A nanobody against a DUF6877 domain-containing protein, mutation by mutation

The most distinctive residue at this site on the DUF6877 domain-containing protein is a helical arginine, which the starting nanobody engages in three ways: a salt bridge, a hydrogen bond and nonpolar packing. Nothing here comes from the bench, so all structures and binding outcomes are computed predictions.

Target sequence: MKDGMERINQLLDEYDFPLNAIQMVRERLGDWFISGGKPTDGYVWQQARYLENLIRYGLAERKAVIE

Starting nanobody: QVQLVESGGGLVQAGGSLRLSCAASGFDFGYDNGAWFRRAPGKEREFVAAISGSGGRTFYTDSVKGRFTISRDHAKNTVSLQMNSLRPEDTAVYYCAALELDVTRVRLSFYIYWGQGTRVTVSA

Folding the sequences together gives this model.
């Protein structure tokens, strides 16, 4: 993956996350970007890690594959 | 189309004050994030202050803490920067920025809109 934004988008494409988790990531990234943060920063990767942990703990459902 | 128009720049003596204002069209500061950045001659654009989220969380670069105050006015759809105790090193073109950030259950995207800038000159 090129950066944490790309990883987050991949996860959102594959899994259904709780709405409160989505809102939390929105708030965190909003604060980061408006204050000069970049998509390539480690903090963005930390948000991807947060979402991955929700999958590991069974708190996110894999989306149905439509062929 | 999003447009940001800054105003309030000018020439001021050290120790003086200025109030910058940024009016938006096509964007709503009341629900999204706004900021001020600045670019001094020969330097890259740097973060100055931001007001973020519905609760109005504020962030400041260290060199302006206690001297600058960012605020927004939902009725006028403006973000303002009150600049007190100005110093010559505050001399720069000041830019308004607006963050459009979507985080949905399907997609994450963001874009930053920039104004044209307003010049602030602080004389010794």
């Amino acid at each position: 993956m090129k950066d944490g934004m790309e990883r987050i988008n991949q996860l959102l494409d594959e899994y259904d996350f709780p709405l409160n988790a989505i809102q939390m990531v929105r708030e965190r990234l909003g604060d980061w970007f408006i204050s000069g943060g970049k998509p390539t920063d480690g903090y963005v990767w930390q948000q991807a890690r947060y979402l991955e942990n929700l999958i590991r703990y069974g708190l996110a459902e894999r989306k149905a594959v439509i062929e | 189309q999003v447009q940001l128009v800054e105003s309030g720049g000018g020439l001021v003596q050290a120790g003086g004050s200025l109030r910058l204002s940024c009016a938006a069209s096509g964007f709503d500061f009341g629900y999204d994030n706004g900021a001020w950045f600045r670019r001094a001659p020969g330097k890259e654009r740097e973060f100055v202050a931001a007001i973020s989220g519905s609760g109005g969380r504020t962030f400041y670069t260290d060199s302006v803490k206690g001297r600058f105050t960012i605020s927004r006015d939902h009725a006028k759809n403006t973000v303002s920067l009150q600049m007190n105790s100005l110093r010559p090193e505050d001399t720069a073109v000041y830019y308004c920025a607006a963050l459009e950030l979507d985080v949905t259950r399907v997609r994450l995207s963001f874009y930053i809109y920039w104004g044209q800038g307003t010049r602030v000159t602080v004389s010794a």

Numbering is sequential along each chain, not Kabat or IMGT, and residues belong to the nanobody unless marked as the target's. Initially, CDR1 and CDR3 share target R26, CDR2 faces the acidic target pair E27 and D31, and nonpolar side chains cover target F33 and I34. Each candidate is made from, and compared with, the current lead.

1. L101D and V103E put acids in CDR3. L101 hydrogen-bonds through its backbone to target R26 and packs against target R26, L29 and F33, while V103 rests on target I22 and R26. This variant is predicted to bind far less tightly than the current lead. No reliable pose emerges, but charges probably suit this greasy patch poorly, even beside an arginine.

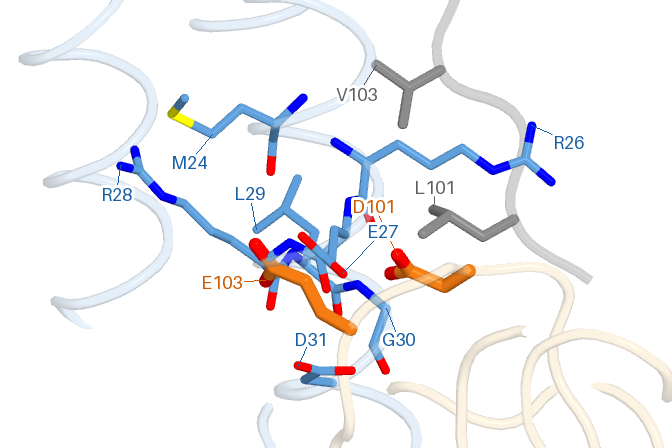
L101D and V103E are overlaid on the earlier pose, with old side chains gray, new ones orange and target residues, including R26 and L29, blue. These views use one predicted model apiece and draw its polar contacts as dashes; the text goes by what most predictions agree on, which may be fewer bonds.

2. N33L replaces an asparagine that bonds to the backbone of target G30 and touches target I34, and F59V removes a ring lying against target D31. After these mutations, predicted binding is far looser. The pose is uncertain, though leucine may crowd the helix and valine may fall short of it.

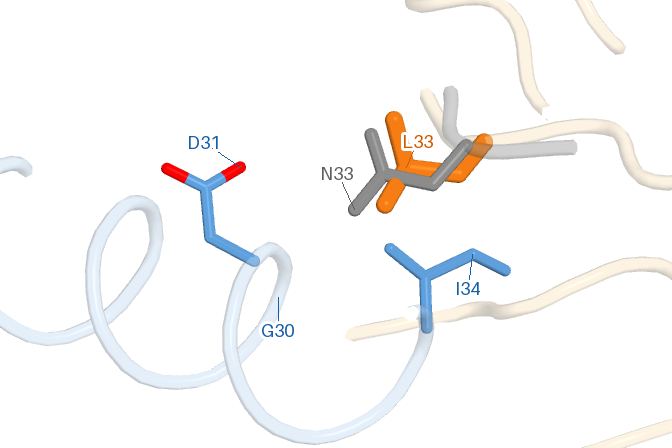
N33L is shown with target G30, D31 and I34.

3. R105H and L108D alter CDR3. R105 pairs with target D16 and L108 packs against target M5, I8 and L29, while their backbones bond to target K63 and N9, respectively. The predicted outcome is a large loss of affinity. With no dependable structure, burying an acid among nonpolar residues is only one plausible cause.

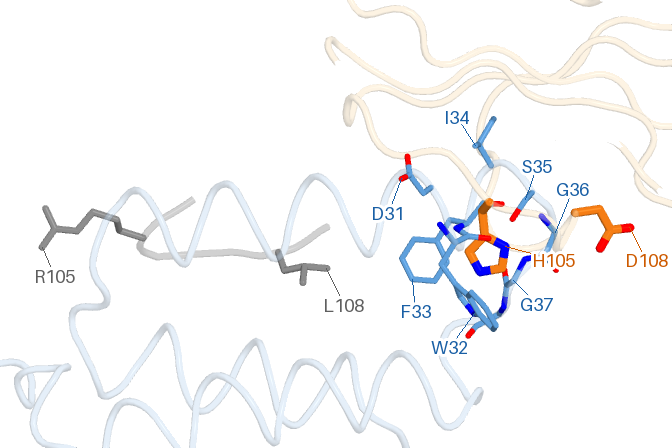
R105H and L108D are overlaid on the earlier pose, with target D31 through K38 drawn.

4. N33T changes the asparagine beside target G30 and I34, and V106K replaces a valine that grazes target L12, D13 and K63. The prediction classes this mutant as strongly affinity-reducing. Its contacts are unresolved, but the lysine might repel target K63, or branched threonine might fit badly.

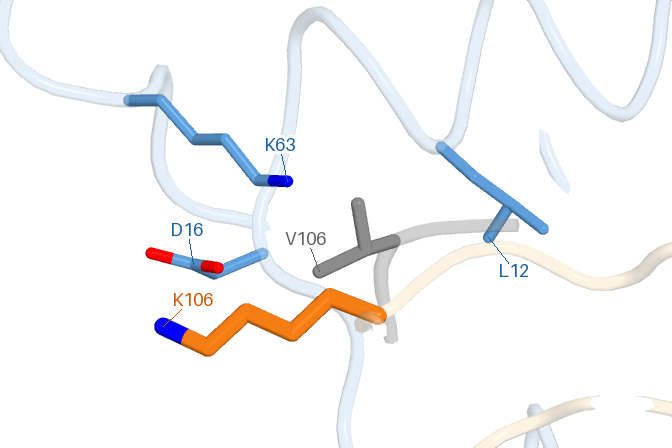
V106K is shown with target L12, D16 and K63.

5. S52D and F59I change two neighbours of target D31, to which S52 hydrogen-bonds and against which F59 lies. The variant is expected to bind much less tightly than the current lead. It cannot be placed reliably, though repulsion between the new aspartate and target D31 is a reasonable suspect.

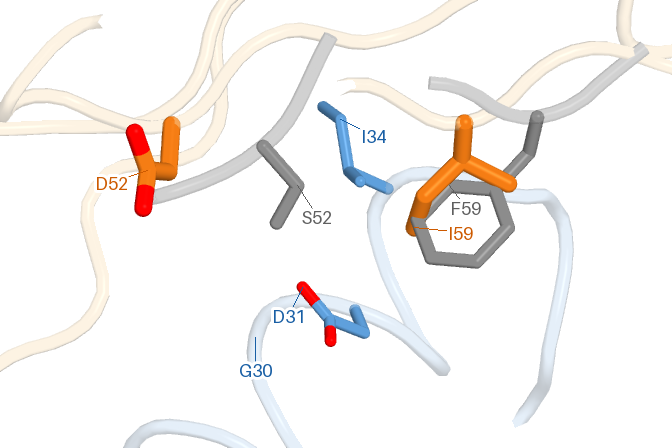
S52D and F59I are shown with target G30, D31 and I34.

6. L99V shortens a CDR3 leucine covering target G30, F33 and I34, and I112Y enlarges a residue that just brushes target F33. With both in place, modelled binding is looser. Y112 packs against target F33 and bonds to its backbone, but V99 misses target G30, and L108 leaves target I8 and L29. The lost packing may outweigh the new bond.

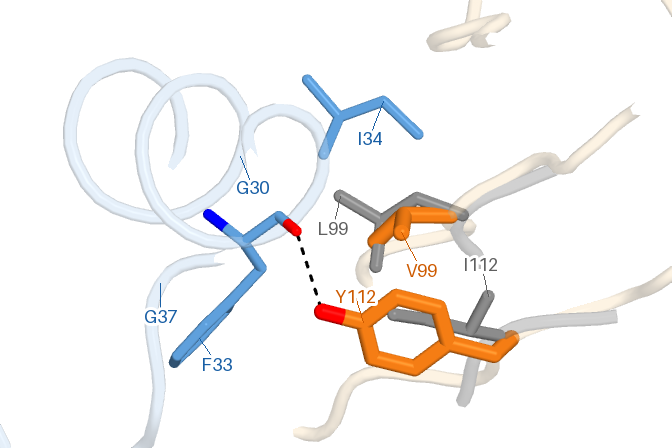
L99V and I112Y are shown with target G30, F33 and I34.

7. D32Q neutralises the CDR1 partner of target R26, and R57K swaps the CDR2 arginine that bridges target E27 and D31. A loss of affinity is predicted. The geometry is unsettled, but glutamine cannot form a salt bridge, and lysine may span two acids less readily.

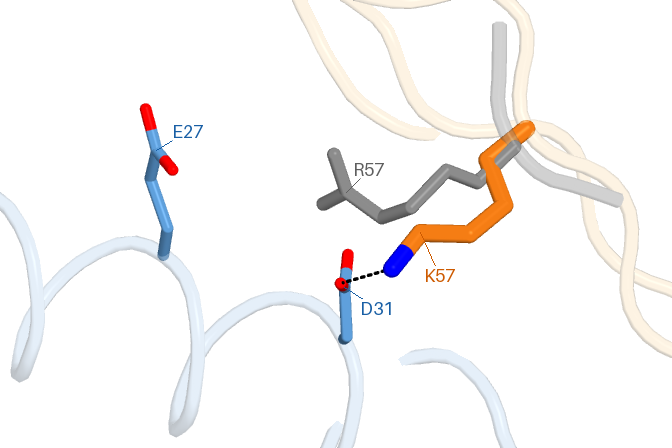
R57K is shown with target E27 and D31.

8. G34P replaces a CDR1 glycine in glancing contact with target I34, and L108K replaces the leucine against target M5, I8 and L29. The mutant is computed to be sharply affinity-reducing. No trustworthy pose is available; proline could distort the backbone, and lysine could be costly to bury.

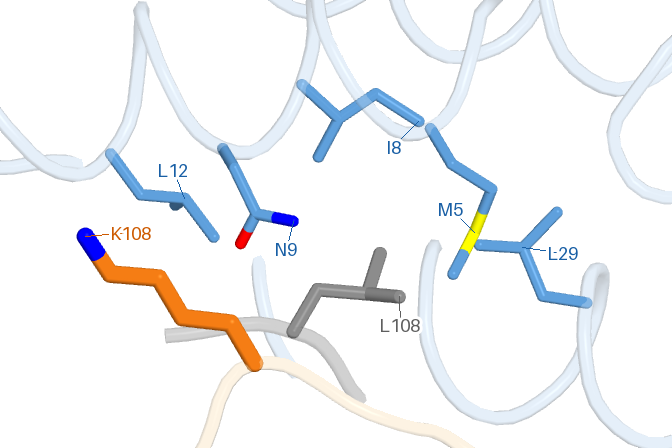
L108K is overlaid on the earlier pose beside target M5, I8, N9, L12 and L29.

9. R57F and R107G remove two arginines, the first paired with target E27 and D31, the second skimming target N9 and L12. The variant should, by prediction, bind far more weakly than the current lead. Its placement is unclear, but lost charge pairing or a floppier CDR3 could contribute.

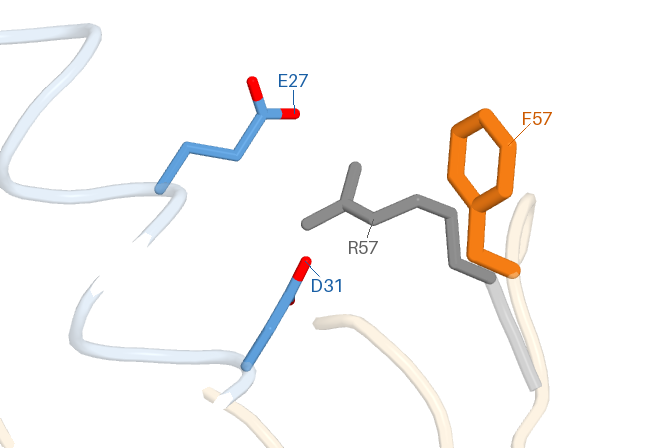
R57F is overlaid on the earlier pose beside target E27 and D31.

10. L101Y adds a ring where leucine meets target R26, L29 and F33, and F110L removes one that meets target M5, F33 and P39. After the exchange, the nanobody is expected to bind much more loosely. New contacts cannot be assigned, though tyrosine may be too bulky at 101 and leucine too small at 110.

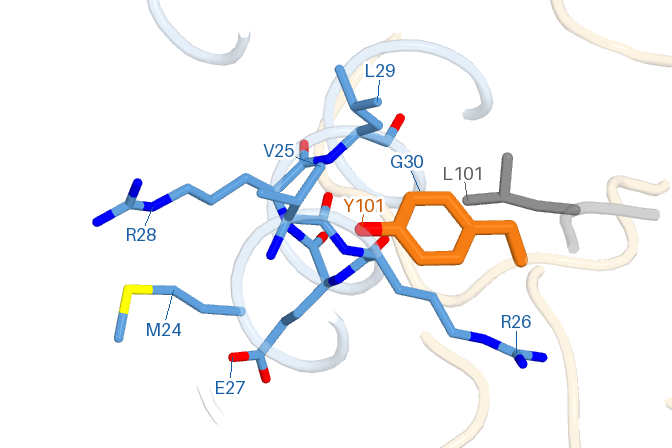
L101Y is overlaid on the earlier pose along target M24 through G30.

11. G34L enlarges the glycine that grazes target I34, and R57K again changes the partner of target E27 and D31. The predicted result is reduced affinity. L34 adds no real contact, K57 bridges only target D31, and D32 and L101 lose their polar links to target R26. A thinner polar network may be responsible.

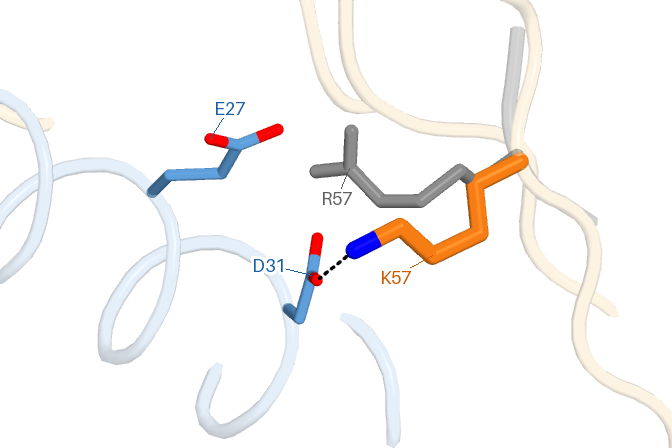
R57K is shown beside target E27 and D31.

12. A35W enlarges a CDR1 alanine against target I34, and F110I replaces the ring on target M5, F33 and P39. This mutant is predicted to be heavily affinity-reducing. It has no convincing pose; tryptophan may not fit, and isoleucine may cover the patch less well than a ring.

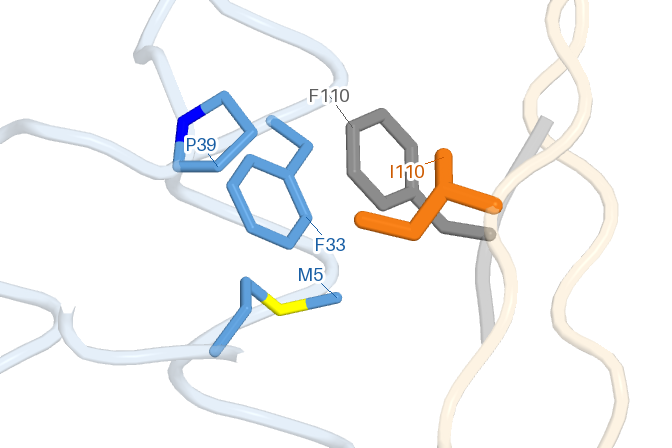
F110I is overlaid on the earlier pose beside target M5, F33 and P39.

13. L101M changes the leucine on target R26, L29 and F33, and F110Y adds a hydroxyl to the ring on target M5, F33 and P39. The variant is predicted to bind more tightly, and it becomes the current lead. M101 keeps its packing against target R26 and L29, Y110 keeps target F33 and P39, and L108 trades target M5 for target L12. Several contacts disappear, including hydrogen bonds to target R26 and K63, so the contacts do not explain the gain.

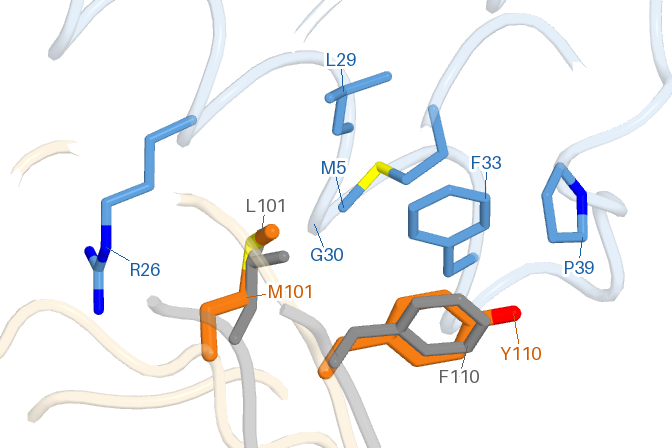
L101M and F110Y are shown with target M5, R26, L29, F33 and P39.

14. D28T changes a CDR1 residue with no lasting target contact, and R107T replaces the arginine skimming target N9 and L12. After these mutations, computed binding is weaker. T28 still makes no steady contact, T107 brushes only target N9, and L108 regains target M5. None of this clearly accounts for the loss.

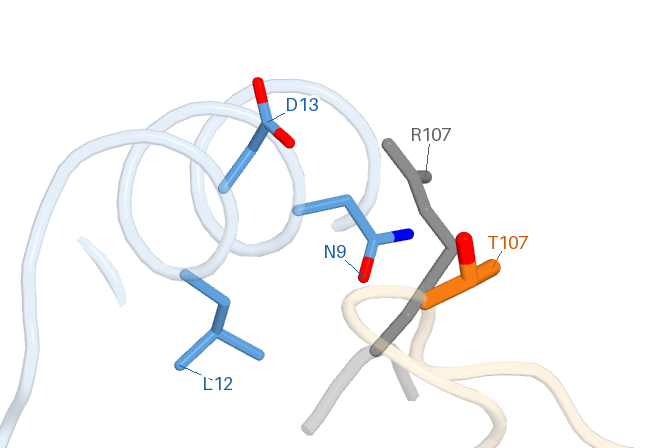
R107T is shown with target N9, L12 and D13.

15. N33G removes a side chain now touching target G30, D31 and I34, and S52R lengthens the serine bonded to target D31. The predicted outcome is a large gain of affinity, and both mutations carry forward. R52 forms salt bridges with target E27 and D31, bonds to the backbone of target E27, and lies across target G30 and I34. G33 only grazes target I34. Glycine may make room for an arginine that complements the acids, but neither mutation is tested alone.

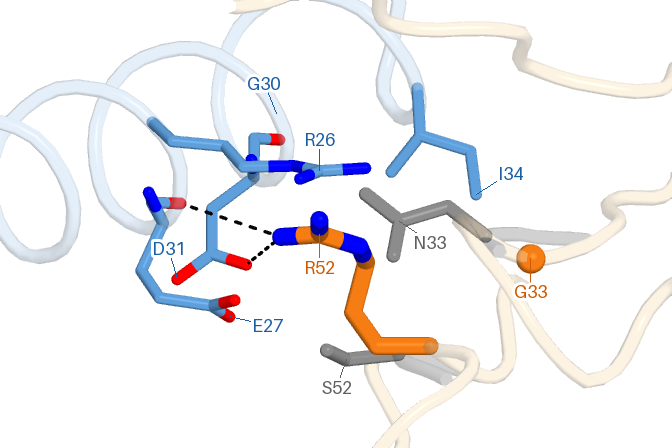
S52R and N33G are shown with target E27, G30, D31 and I34.

16. D102V replaces a CDR3 acid without a steady target partner, and V103L extends a valine that now touches only target R26. The prediction classes the mutant as affinity-enhancing, making it the current lead. L103 reaches target I22 as well, the M101 backbone bonds to target R26, and V102 has no stable contact. L108 shifts from target M5 and L29 to target R26. Longer reach at 103 may help, as may an effect of V102 on loop shape.

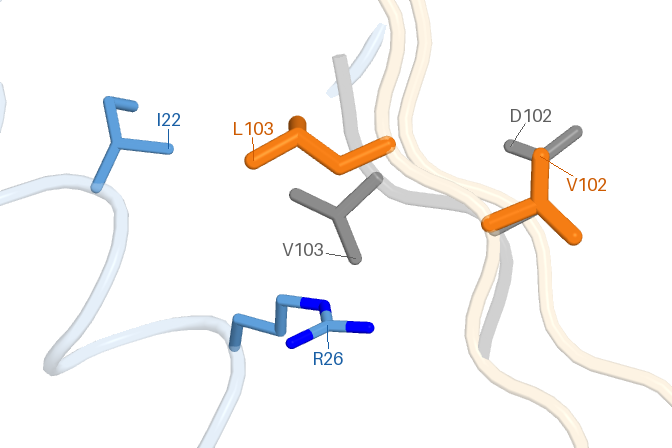
V103L and D102V are shown with target I22 and R26.

17. R57S replaces the arginine now paired with target D31, and L108Y enlarges the leucine against target R26. This variant is expected to bind far less tightly than the current lead. Y108 spreads over target M5, I8, L12, V25, R26 and L29 and bonds to the backbone of target I22, while S57 loses steady contact. The missing salt bridge may dominate, or the ring may crowd the site; more contacts need not mean a better design.

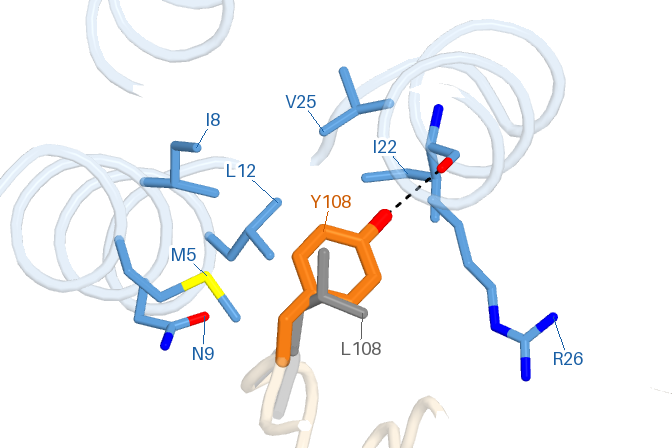
L108Y is shown with target M5, I8, L12, I22, V25 and R26.

18. L99N changes the leucine on target G30 and I34, and Y110K changes the ring on target F33. Afterwards, predicted binding is far looser. Both new side chains touch target F33, N99 also meets target I34, and M101 moves its packing from target R26 to target F33. Polar groups probably pay a price for shedding water against this nonpolar surface.

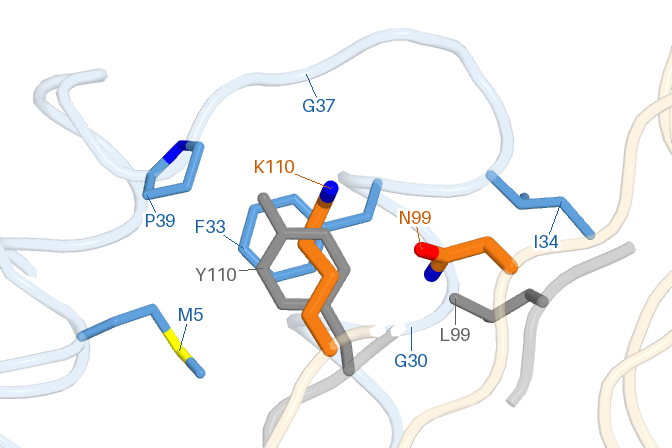
L99N and Y110K are shown with target G30, F33, I34 and P39.

The best design overall is candidate 16, which carries N33G, S52R, L101M, D102V, V103L and F110Y. It is predicted to bind far better than the starting nanobody, and its interface is modelled with confidence.

Final nanobody: QVQLVESGGGLVQAGGSLRLSCAASGFDFGYDGGAWFRRAPGKEREFVAAIRGSGGRTFYTDSVKGRFTISRDHAKNTVSLQMNSLRPEDTAVYYCAALEMVLTRVRLSYYIYWGQGTRVTVSA

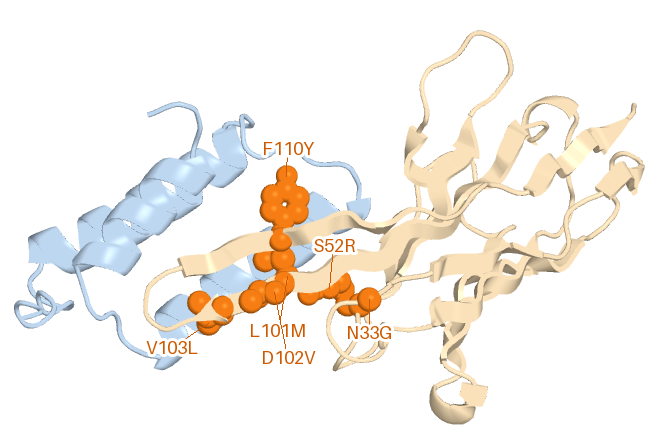
The final complex has the target in pale blue and the nanobody in pale orange, with side chains that differ from the start as orange spheres.

So what does this target want? The predictions favor arginines at 52 and 57 facing target E27 and D31, with glycine at 33 alongside and D32 paired with target R26. In CDR3 they favor leucine at 99 over target G30 and I34, methionine at 101 and leucines at 103 and 108 around target R26, and an aromatic ring at 110 on target F33. Framework F37 and F47 also meet target S35, though neither is varied.

The predictions argue against acids at 52, 101 or 103, either charge at 108, a shorter or polar residue at 99, and giving up R57 or the ring at 110. Because every candidate changes two residues together, each single-position preference remains an inference.